# Mutating a nanobody against an aphid DUF4806 protein

The target is a DUF4806 domain-containing protein from Aphidinae.

Target sequence: MSADCPLPIDNEIDLNILEDKTLGDLKFKNNLIHELSCVGGKHLKAAVKRIMSKLFTNSFLSMFSFSGKKGKKKFCDLFILPIILKSIKKQLKFKNTSDHEIEEPIKIYLAQAPFADKNKK

Starting nanobody, numbered sequentially like the target: QVQLVESGGGLVQSGDSLRLSCTASGRPFIRFSMGWYRQAPGKRRELVADIAGYGYTDYADSVKGRFTISRDNTKDTVYLQMNSLKPEDTAVYYCNARRTSIDLDYWGKGTQVTVSS

Here is the predicted structure of the unmutated complex.
Amino acid sequence: MSADCPLPIDNEIDLNILEDKTLGDLKFKNNLIHELSCVGGKHLKAAVKRIMSKLFTNSFLSMFSFSGKKGKKKFCDLFILPIILKSIKKQLKFKNTSDHEIEEPIKIYLAQAPFADKNKK
Amino acid sequence: QVQLVESGGGLVQSGDSLRLSCTASGRPFIRFSMGWYRQAPGKRRELVADIAGYGYTDYADSVKGRFTISRDNTKDTVYLQMNSLKPEDTAVYYCNARRTSIDLDYWGKGTQVTVSS
Repeated sequence: MSADCPLPIDNEIDLNILEDKTLGDLKFKNNLIHELSCVGGKHLKAAVKRIMSKLFTNSFLSMFSFSGKKGKKKFCDLFILPIILKSIKKQLKFKNTSDHEIEEPIKIYLAQAPFADKNKK
Repeated sequence: QVQLVESGGGLVQSGDSLRLSCTASGRPFIRFSMGWYRQAPGKRRELVADIAGYGYTDYADSVKGRFTISRDNTKDTVYLQMNSLKPEDTAVYYCNARRTSIDLDYWGKGTQVTVSS
């Protein structure tokens, strides 16, 4: 898995490779969902944050917003989004969580990504 | 290279319905997000509706509840069902195919929709 599609993703080429594999390789897709479902988190926001940071660098995510406003790339176009949603719902304590509830912390994480590395000293 | 052919435009009365179709050829359709944009005279091209390859939809506020985007991946076709049409919906409607991960955009030539009062 990691040798074929290195995580976190920090460029468009690796994003495209990951998405192509999730579309064309069911075993890879299911293994990725399982791996992401195991990153933990006490509550929904923490679980989403851990999944997002495992999948993407903050510098790469700064190019995106959820709906693609003002020249940013549209995150909800990505085939990785339904994988994130499934990974959350695979966890017993989140199995009844709606897509909308999961998307909110994703939106927040994306909005914060441009500033995340600027505060590290 | 993706070719997009729109159809279904025309002249209708306020309150009527139209269904636009856009057929894609050249590349695997399921890997593209599809969208409808429109441009009225003197205005910028604006998003009307989007549908991701996996089915997520998004709409402009001005058309929510009246327009429905859908796709048929077996026919490589995206549709825009436009109900309760208003004169302000008058525009050239453009089909778009997009793959965000590699910055690909393709556009159709457009189809005119005219809604008279």

Every structure and outcome here is computed, not measured.

## S33→N and Y54→L

What comes of mutating CDR1's S33 and CDR2's Y54 together? Neither has known contacts, since the starting nanobody has no reliable placement on the target. The pair ranks lower and is also unplaced, so the start remains the running best.

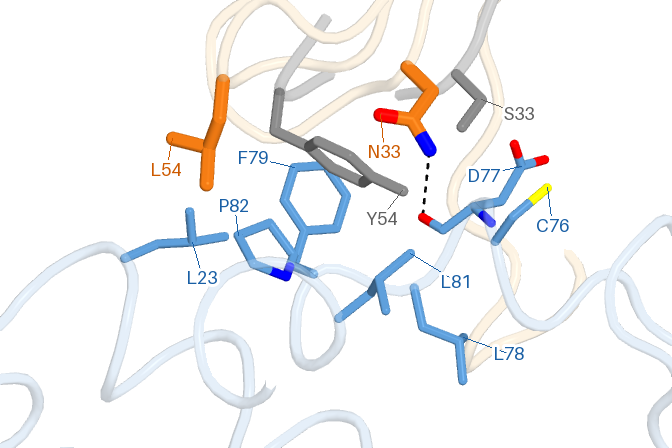
S33→N and Y54→L near target C76, D77 and F79, with old side chains gray, new ones orange and target residues blue. Each close-up shows one of several predicted models, with close polar atoms joined by dashes; the text goes by what most predictions agree on, which may be fewer bonds.

## D50→G

Can CDR2 spare the acidic side chain of D50? The predicted effect is negative. With no dependable pose before or after, contacts cannot say why.

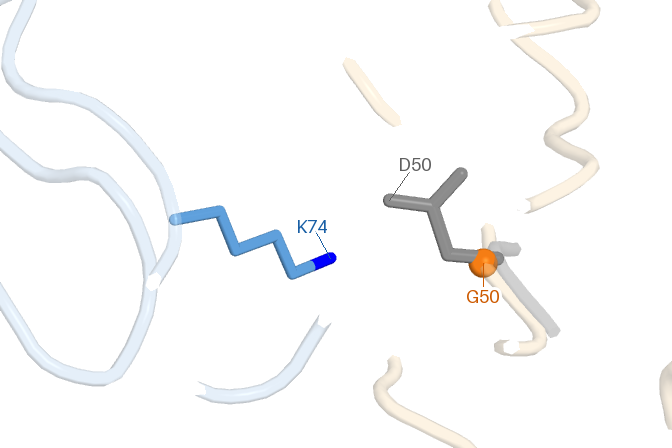
D50→G beside target K74.

## G53→S and R99→P

What about serine for CDR2's G53 and proline for CDR3's R99? These mutations are expected to hurt. Both restrict the backbone, but the binding mode stays too uncertain to blame either.

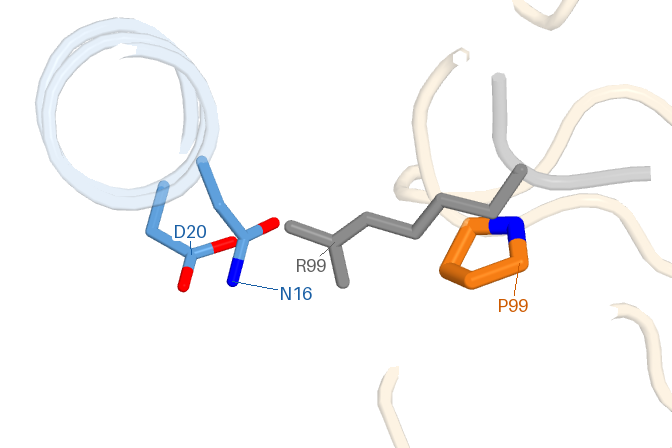
R99→P near target N16 and D20.

## Y54→K

Does a positive charge suit CDR2 better than the ring of Y54? Lysine is computed to be unfavorable, again without a trustworthy pose.

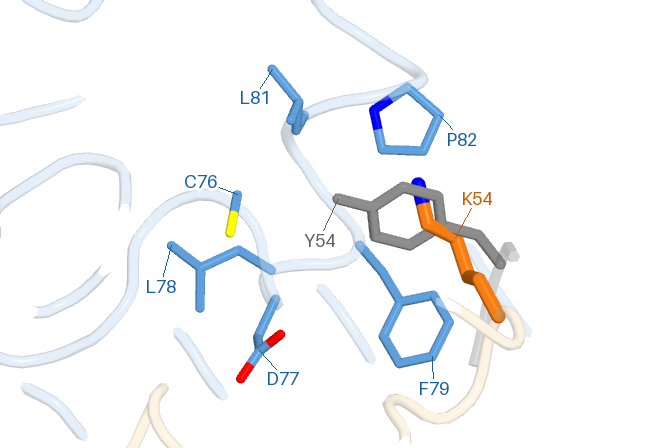
Y54→K near target C76, L81 and P82.

## R31→L and D103→Y

What if the charged R31 in CDR1 and D103 in CDR3 give way to more hydrophobic residues? This variant ranks below the start, and its contacts remain unknown.

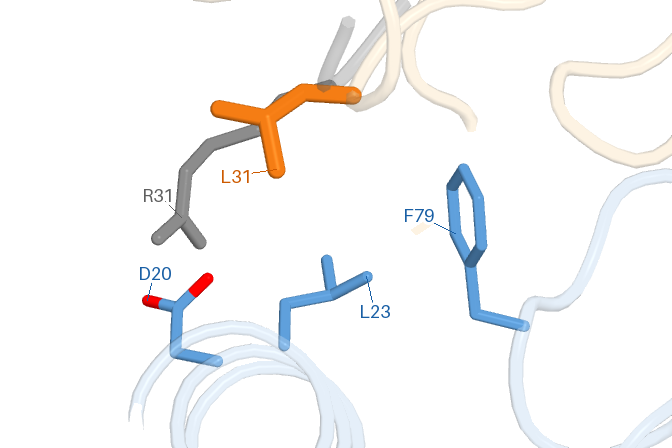
R31→L near target D20, L23 and F79.

## D50→Y and D58→L

How does CDR2 fare with two acids replaced by larger, uncharged residues? The swap is expected to hurt, and no clear pose emerges to explain it.

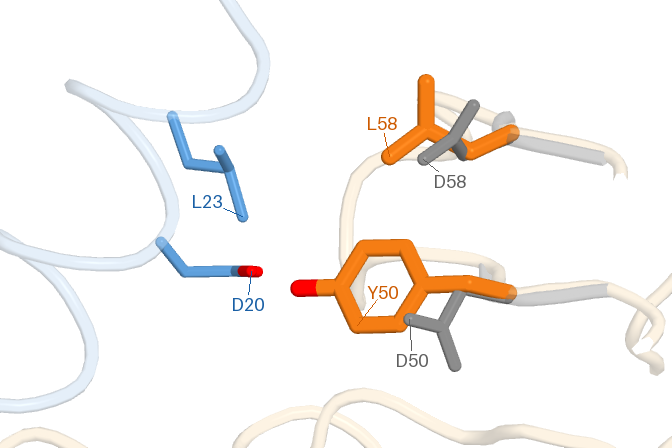
D50→Y and D58→L near target D20 and L23, with the old binder laid onto the new pose.

## R99→F and D103→N

Does removing two opposite charges from CDR3 matter? Neither R99 nor D103 has an established partner. The predicted effect is positive, and this becomes the running best.

The nanobody now has a credible pose, with N103 against target K73 and F99 grazing target N16. Those modest contacts don't reveal which mutation is responsible.

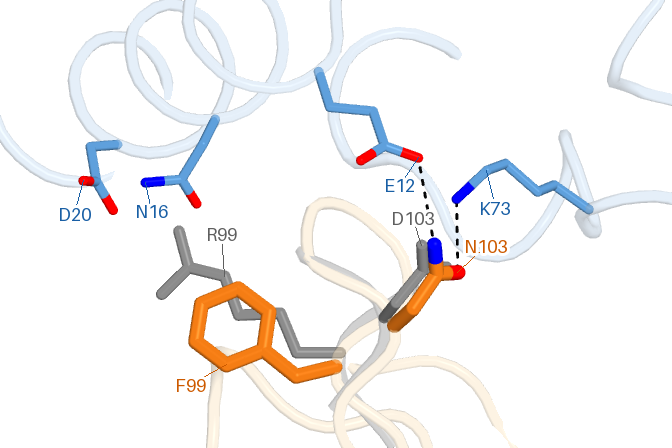
R99→F and D103→N near target N16, D20 and K73.

## G53→H

What happens when CDR2's G53, which only brushes target F79, gains a histidine ring? The design is predicted to bind much more tightly, and H53 is carried forward.

H53 hydrogen bonds to the backbone of target D77 and L78 and packs against D77, F79 and P82. The pose shifts: binder R31, A52 and Y54 gain packing on target F79, C76 and L85, respectively. Meanwhile binder I30 leaves target L23, and R31 gives up its bonds to target N16 and D20. Histidine probably suits this spot because one compact ring can both cover nonpolar surface and satisfy backbone groups.

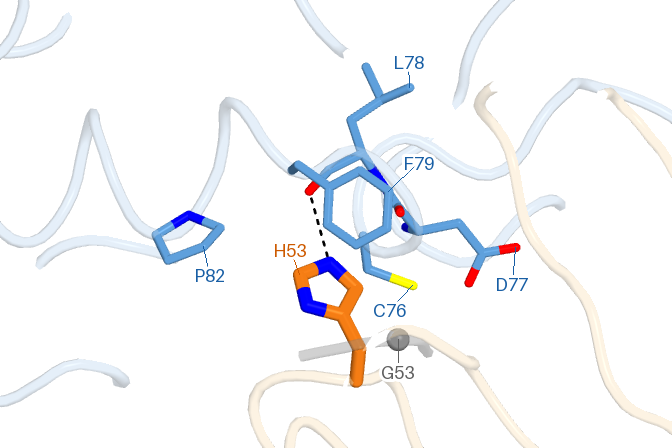
G53→H among target D77, L78, F79 and P82.

## R31→L and H53→M

Would purely hydrophobic side chains serve here? Binder R31 lies against target L23 and F79, while H53 bonds to the backbone of target D77 and L78. The pair ranks far lower.

L31 reaches only L23. M53 still packs against target F79 and P82 but makes neither backbone bond, a plausible cost, though this step cannot separate the two mutations.

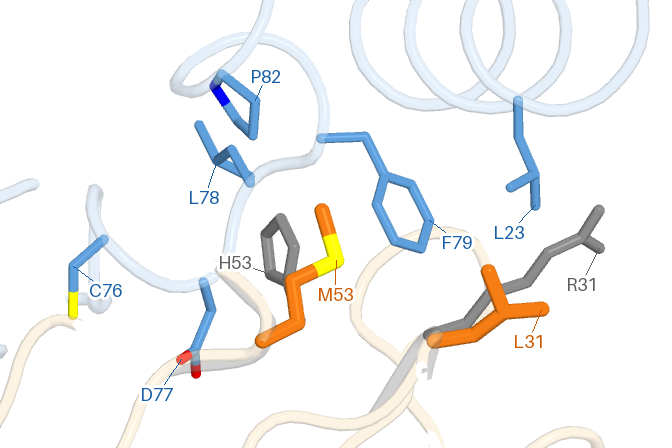
R31→L and H53→M near target L23, D77, L78 and F79.

## Y54→L

Can leucine stand in for Y54, which rests on target C76, L81, P82 and L85 and hydrogen bonds to E103? The predicted effect is strongly negative, and the pose becomes unreliable.

Leucine offers neither the broad ring nor the hydroxyl, and this patch seems to call for one or both.

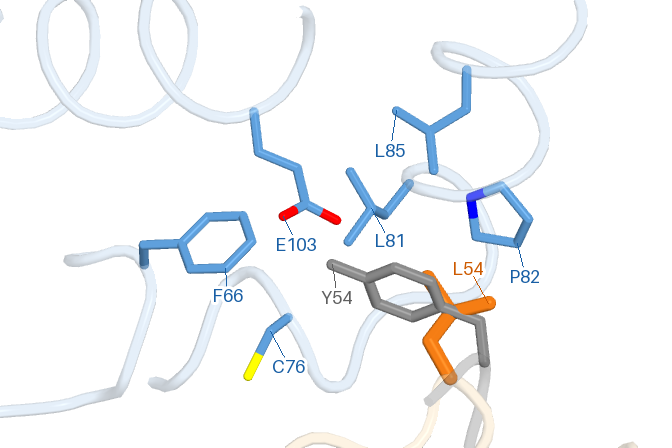
Y54→L near target L81, P82, L85 and E103.

## S33→Q and A52→N

Is there room for larger amides? Binder S33 hydrogen bonds to target D77, and A52 sits against target C76. The mutations are expected to hurt badly.

No convincing pose survives. Crowding at these close contacts is a possible cause, but either mutation could be responsible.

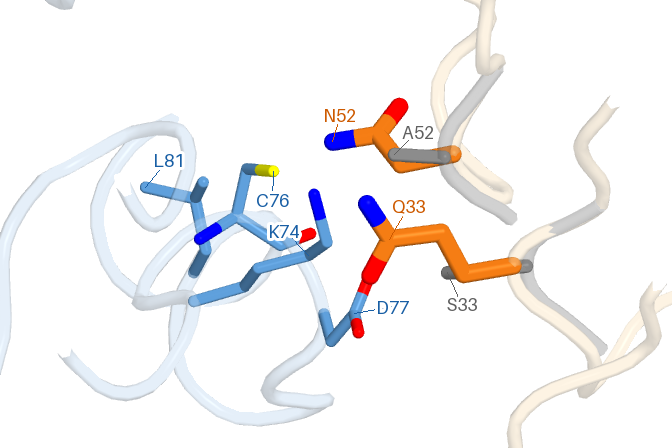
S33→Q and A52→N near target C76 and D77, overlaid on the earlier design's pose.

## Y56→I and D58→R

How does CDR2 take a smaller side chain and a charge reversal? Y56 packs against target F66, C76 and K107 and hydrogen bonds to K107. D58 bonds to target S67 and forms a salt bridge with K69. The combination is computed to be highly unfavorable.

The model can no longer place the nanobody securely. Isoleucine cannot make the hydroxyl's bond, and arginine would face a like charge, so both may contribute.

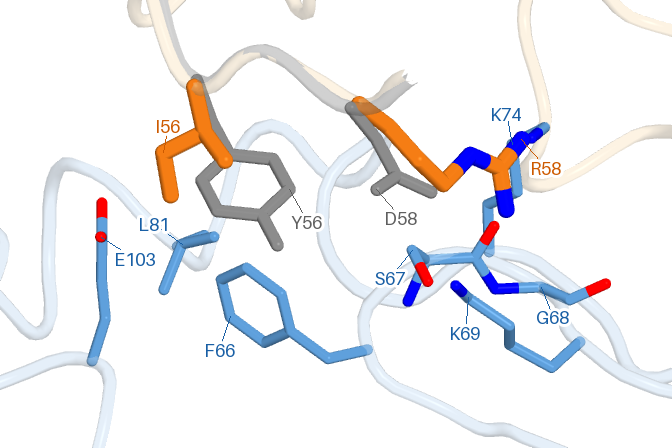
Y56→I and D58→R near target F66, S67 and K69, overlaid on the earlier design's pose.

## R31→I and D50→E

What about a branched side chain in CDR1 and a longer acid in CDR2? R31 touches target L23 and F79, while D50 pairs with target K74 and lies near the like-charged D77. This design ranks lower.

E50 keeps the salt bridge, but I31 touches only F79. CDR3 gains contacts while CDR2 loses some, including the bond from binder Y56 to target K107. The trade may leave a poorer fit overall.

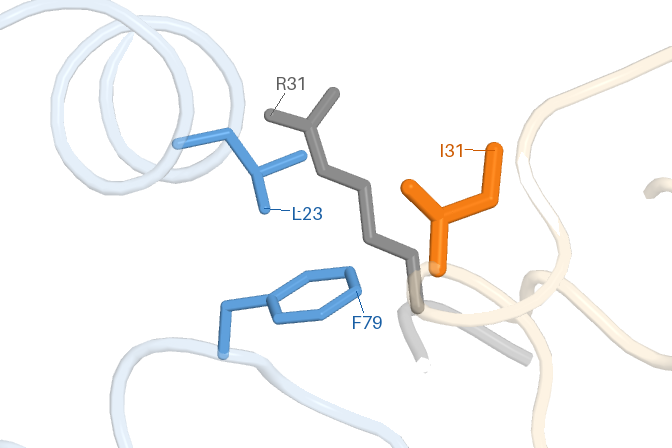
R31→I beside target L23 and F79.

## S101→G

Does CDR3 need the side chain of S101, which has no consistent target contact? Removing it is expected to hurt.

G101 only skims target N16, so contacts explain little. Glycine may make the loop too flexible.

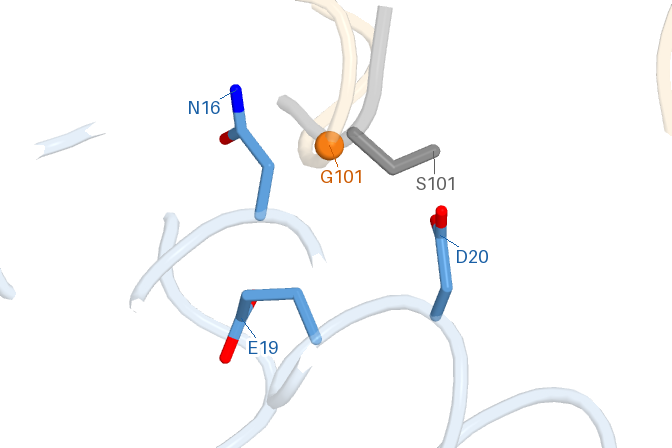
S101→G near target N16, E19 and D20.

## D50→E

What does lengthening D50, the partner of target K74, do on its own? The design is predicted to bind much more weakly and has no dependable pose.

The charge is unchanged, so length probably matters. Glutamate did keep the salt bridge alongside I31, however, so its cost seems to depend on context.

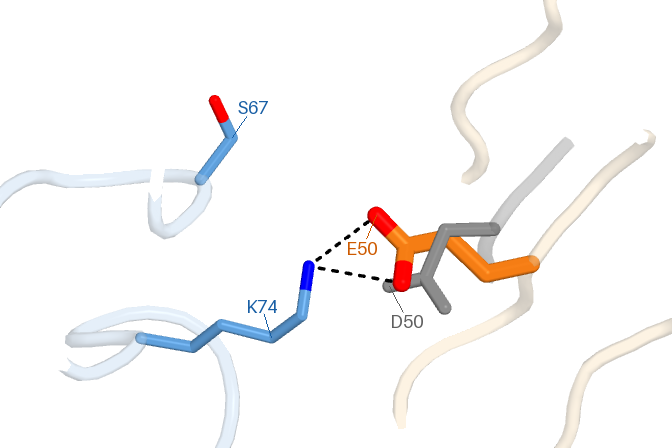
D50→E near target S67 and K74.

## R31→L and F99→R

What if CDR1 loses an arginine and CDR3 regains one? R31 packs against target L23 and F79, which F99 touches only lightly. The pair is computed to be favorable and becomes the running best.

L31 keeps both contacts, and R99 grazes target D20, L23 and F79. Binder T100 now packs against target K73 and bonds to D77, S101 meets target L15, and D50 no longer crowds the charge of target D77. The gain may come from CDR3 settling more closely. Leucine cannot take sole credit, having appeared in two lower-ranking pairs.

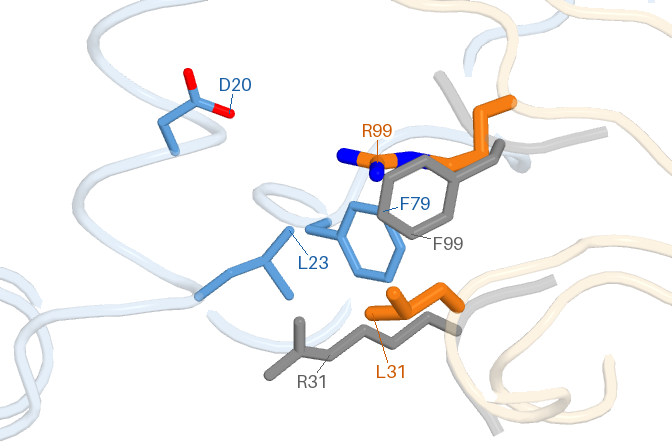
R31→L and F99→R near target D20, L23 and F79.

## H53→Y

Can a larger ring do the job of H53, which bonds to the backbone of target D77 and L78? Tyrosine ranks far lower.

Y53 packs against target L78, F79 and P82 but bonds to the backbone of F79 instead. Binder L31, Y54 and Y56 each lose a contact, suggesting that the bulkier ring unsettles its neighbors.

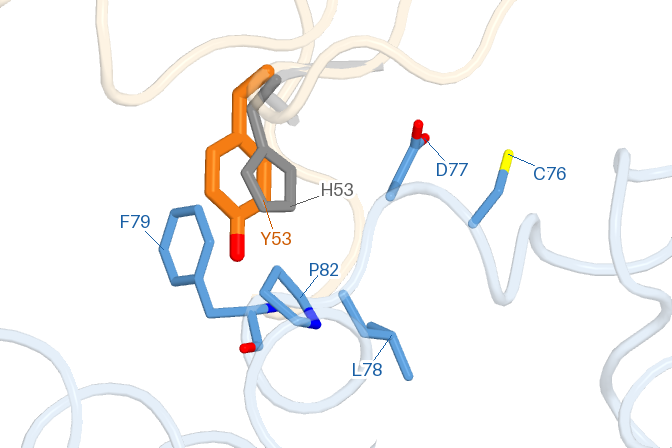
H53→Y among target D77, L78, F79 and P82.

## H53→G

Is H53, with its backbone bonds and ring packing, still needed after the latest changes? Returning to glycine has a large negative predicted effect.

G53 scarcely reaches target F79, and binder Y54 loses target L85 and E103. New polar contacts, including a salt bridge from binder D58 to target K74, apparently cannot compensate. This supports H53 as an anchor.

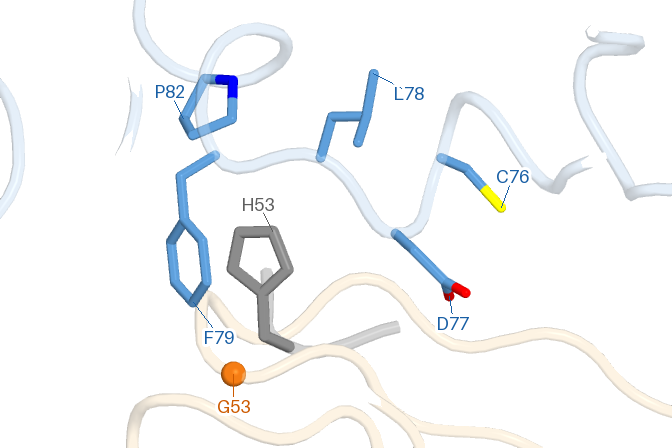
H53→G among target D77, L78, F79 and P82.

## S33→N and S101→I

Could two serines be larger? Binder S33 hydrogen bonds to target D77, and S101 now lies against target L15 and E19. The variant is predicted to bind far more weakly.

I101 packs against target E12, L15 and F64, while N33 bonds to the backbone of target D77. Binder H53 loses its hold on D77, and L31 leaves target F79. Asparagine may be displacing the histidine, though neither mutation is tested alone.

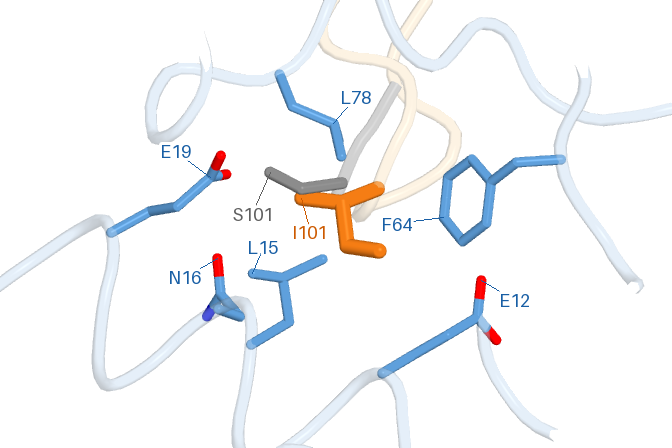
S101→I near target E12, L15, E19 and F64.

## The best design

The overall best carries R31→L, G53→H and D103→N, with R99 restored. It ranks far above the start and has a confidently predicted interface.

Final sequence: QVQLVESGGGLVQSGDSLRLSCTASGRPFILFSMGWYRQAPGKRRELVADIAHYGYTDYADSVKGRFTISRDNTKDTVYLQMNSLKPEDTAVYYCNARRTSINLDYWGKGTQVTVSS

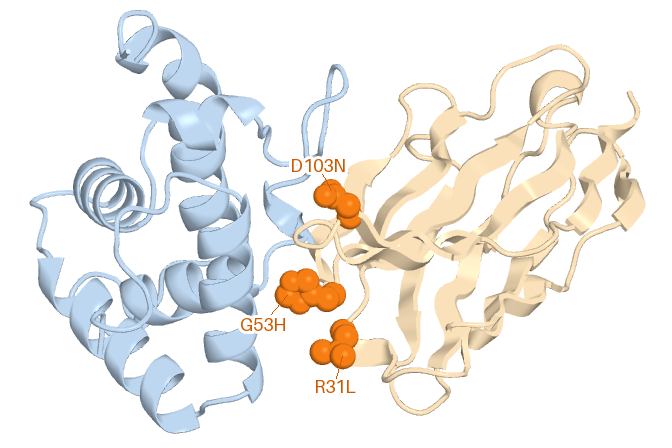
The final complex, with the target pale blue, the binder pale orange and side chains that differ from the start as orange spheres.

## What this target wants

The predictions favor a binder centered on CDR2. Histidine at 53 has the strongest support, bonding to the backbone of target D77 and L78 while covering F79 and P82. Tyrosine at 54 spans target L81, P82 and L85 and reaches E103. Aspartate at 50 pairs with target K74.

With evidence only from paired mutations, the models also favor tyrosine at 56 against target F66 and K107, aspartate at 58 opposite target K69, and small residues at 33 and 52 beside target D77 and C76. Leucine at 31 covers target L23 and F79 and is favored together with R99.

CDR3 supplies mostly polar contacts: R98 and T100 engage target D77, N103 bonds to target K73, and S101 lies against target L15 and E19.

The predictions argue against glycine or tyrosine at 53, leucine at 54, glutamate at 50 and glycine at 101. They also discourage gaining peripheral contacts at the expense of the CDR2 core.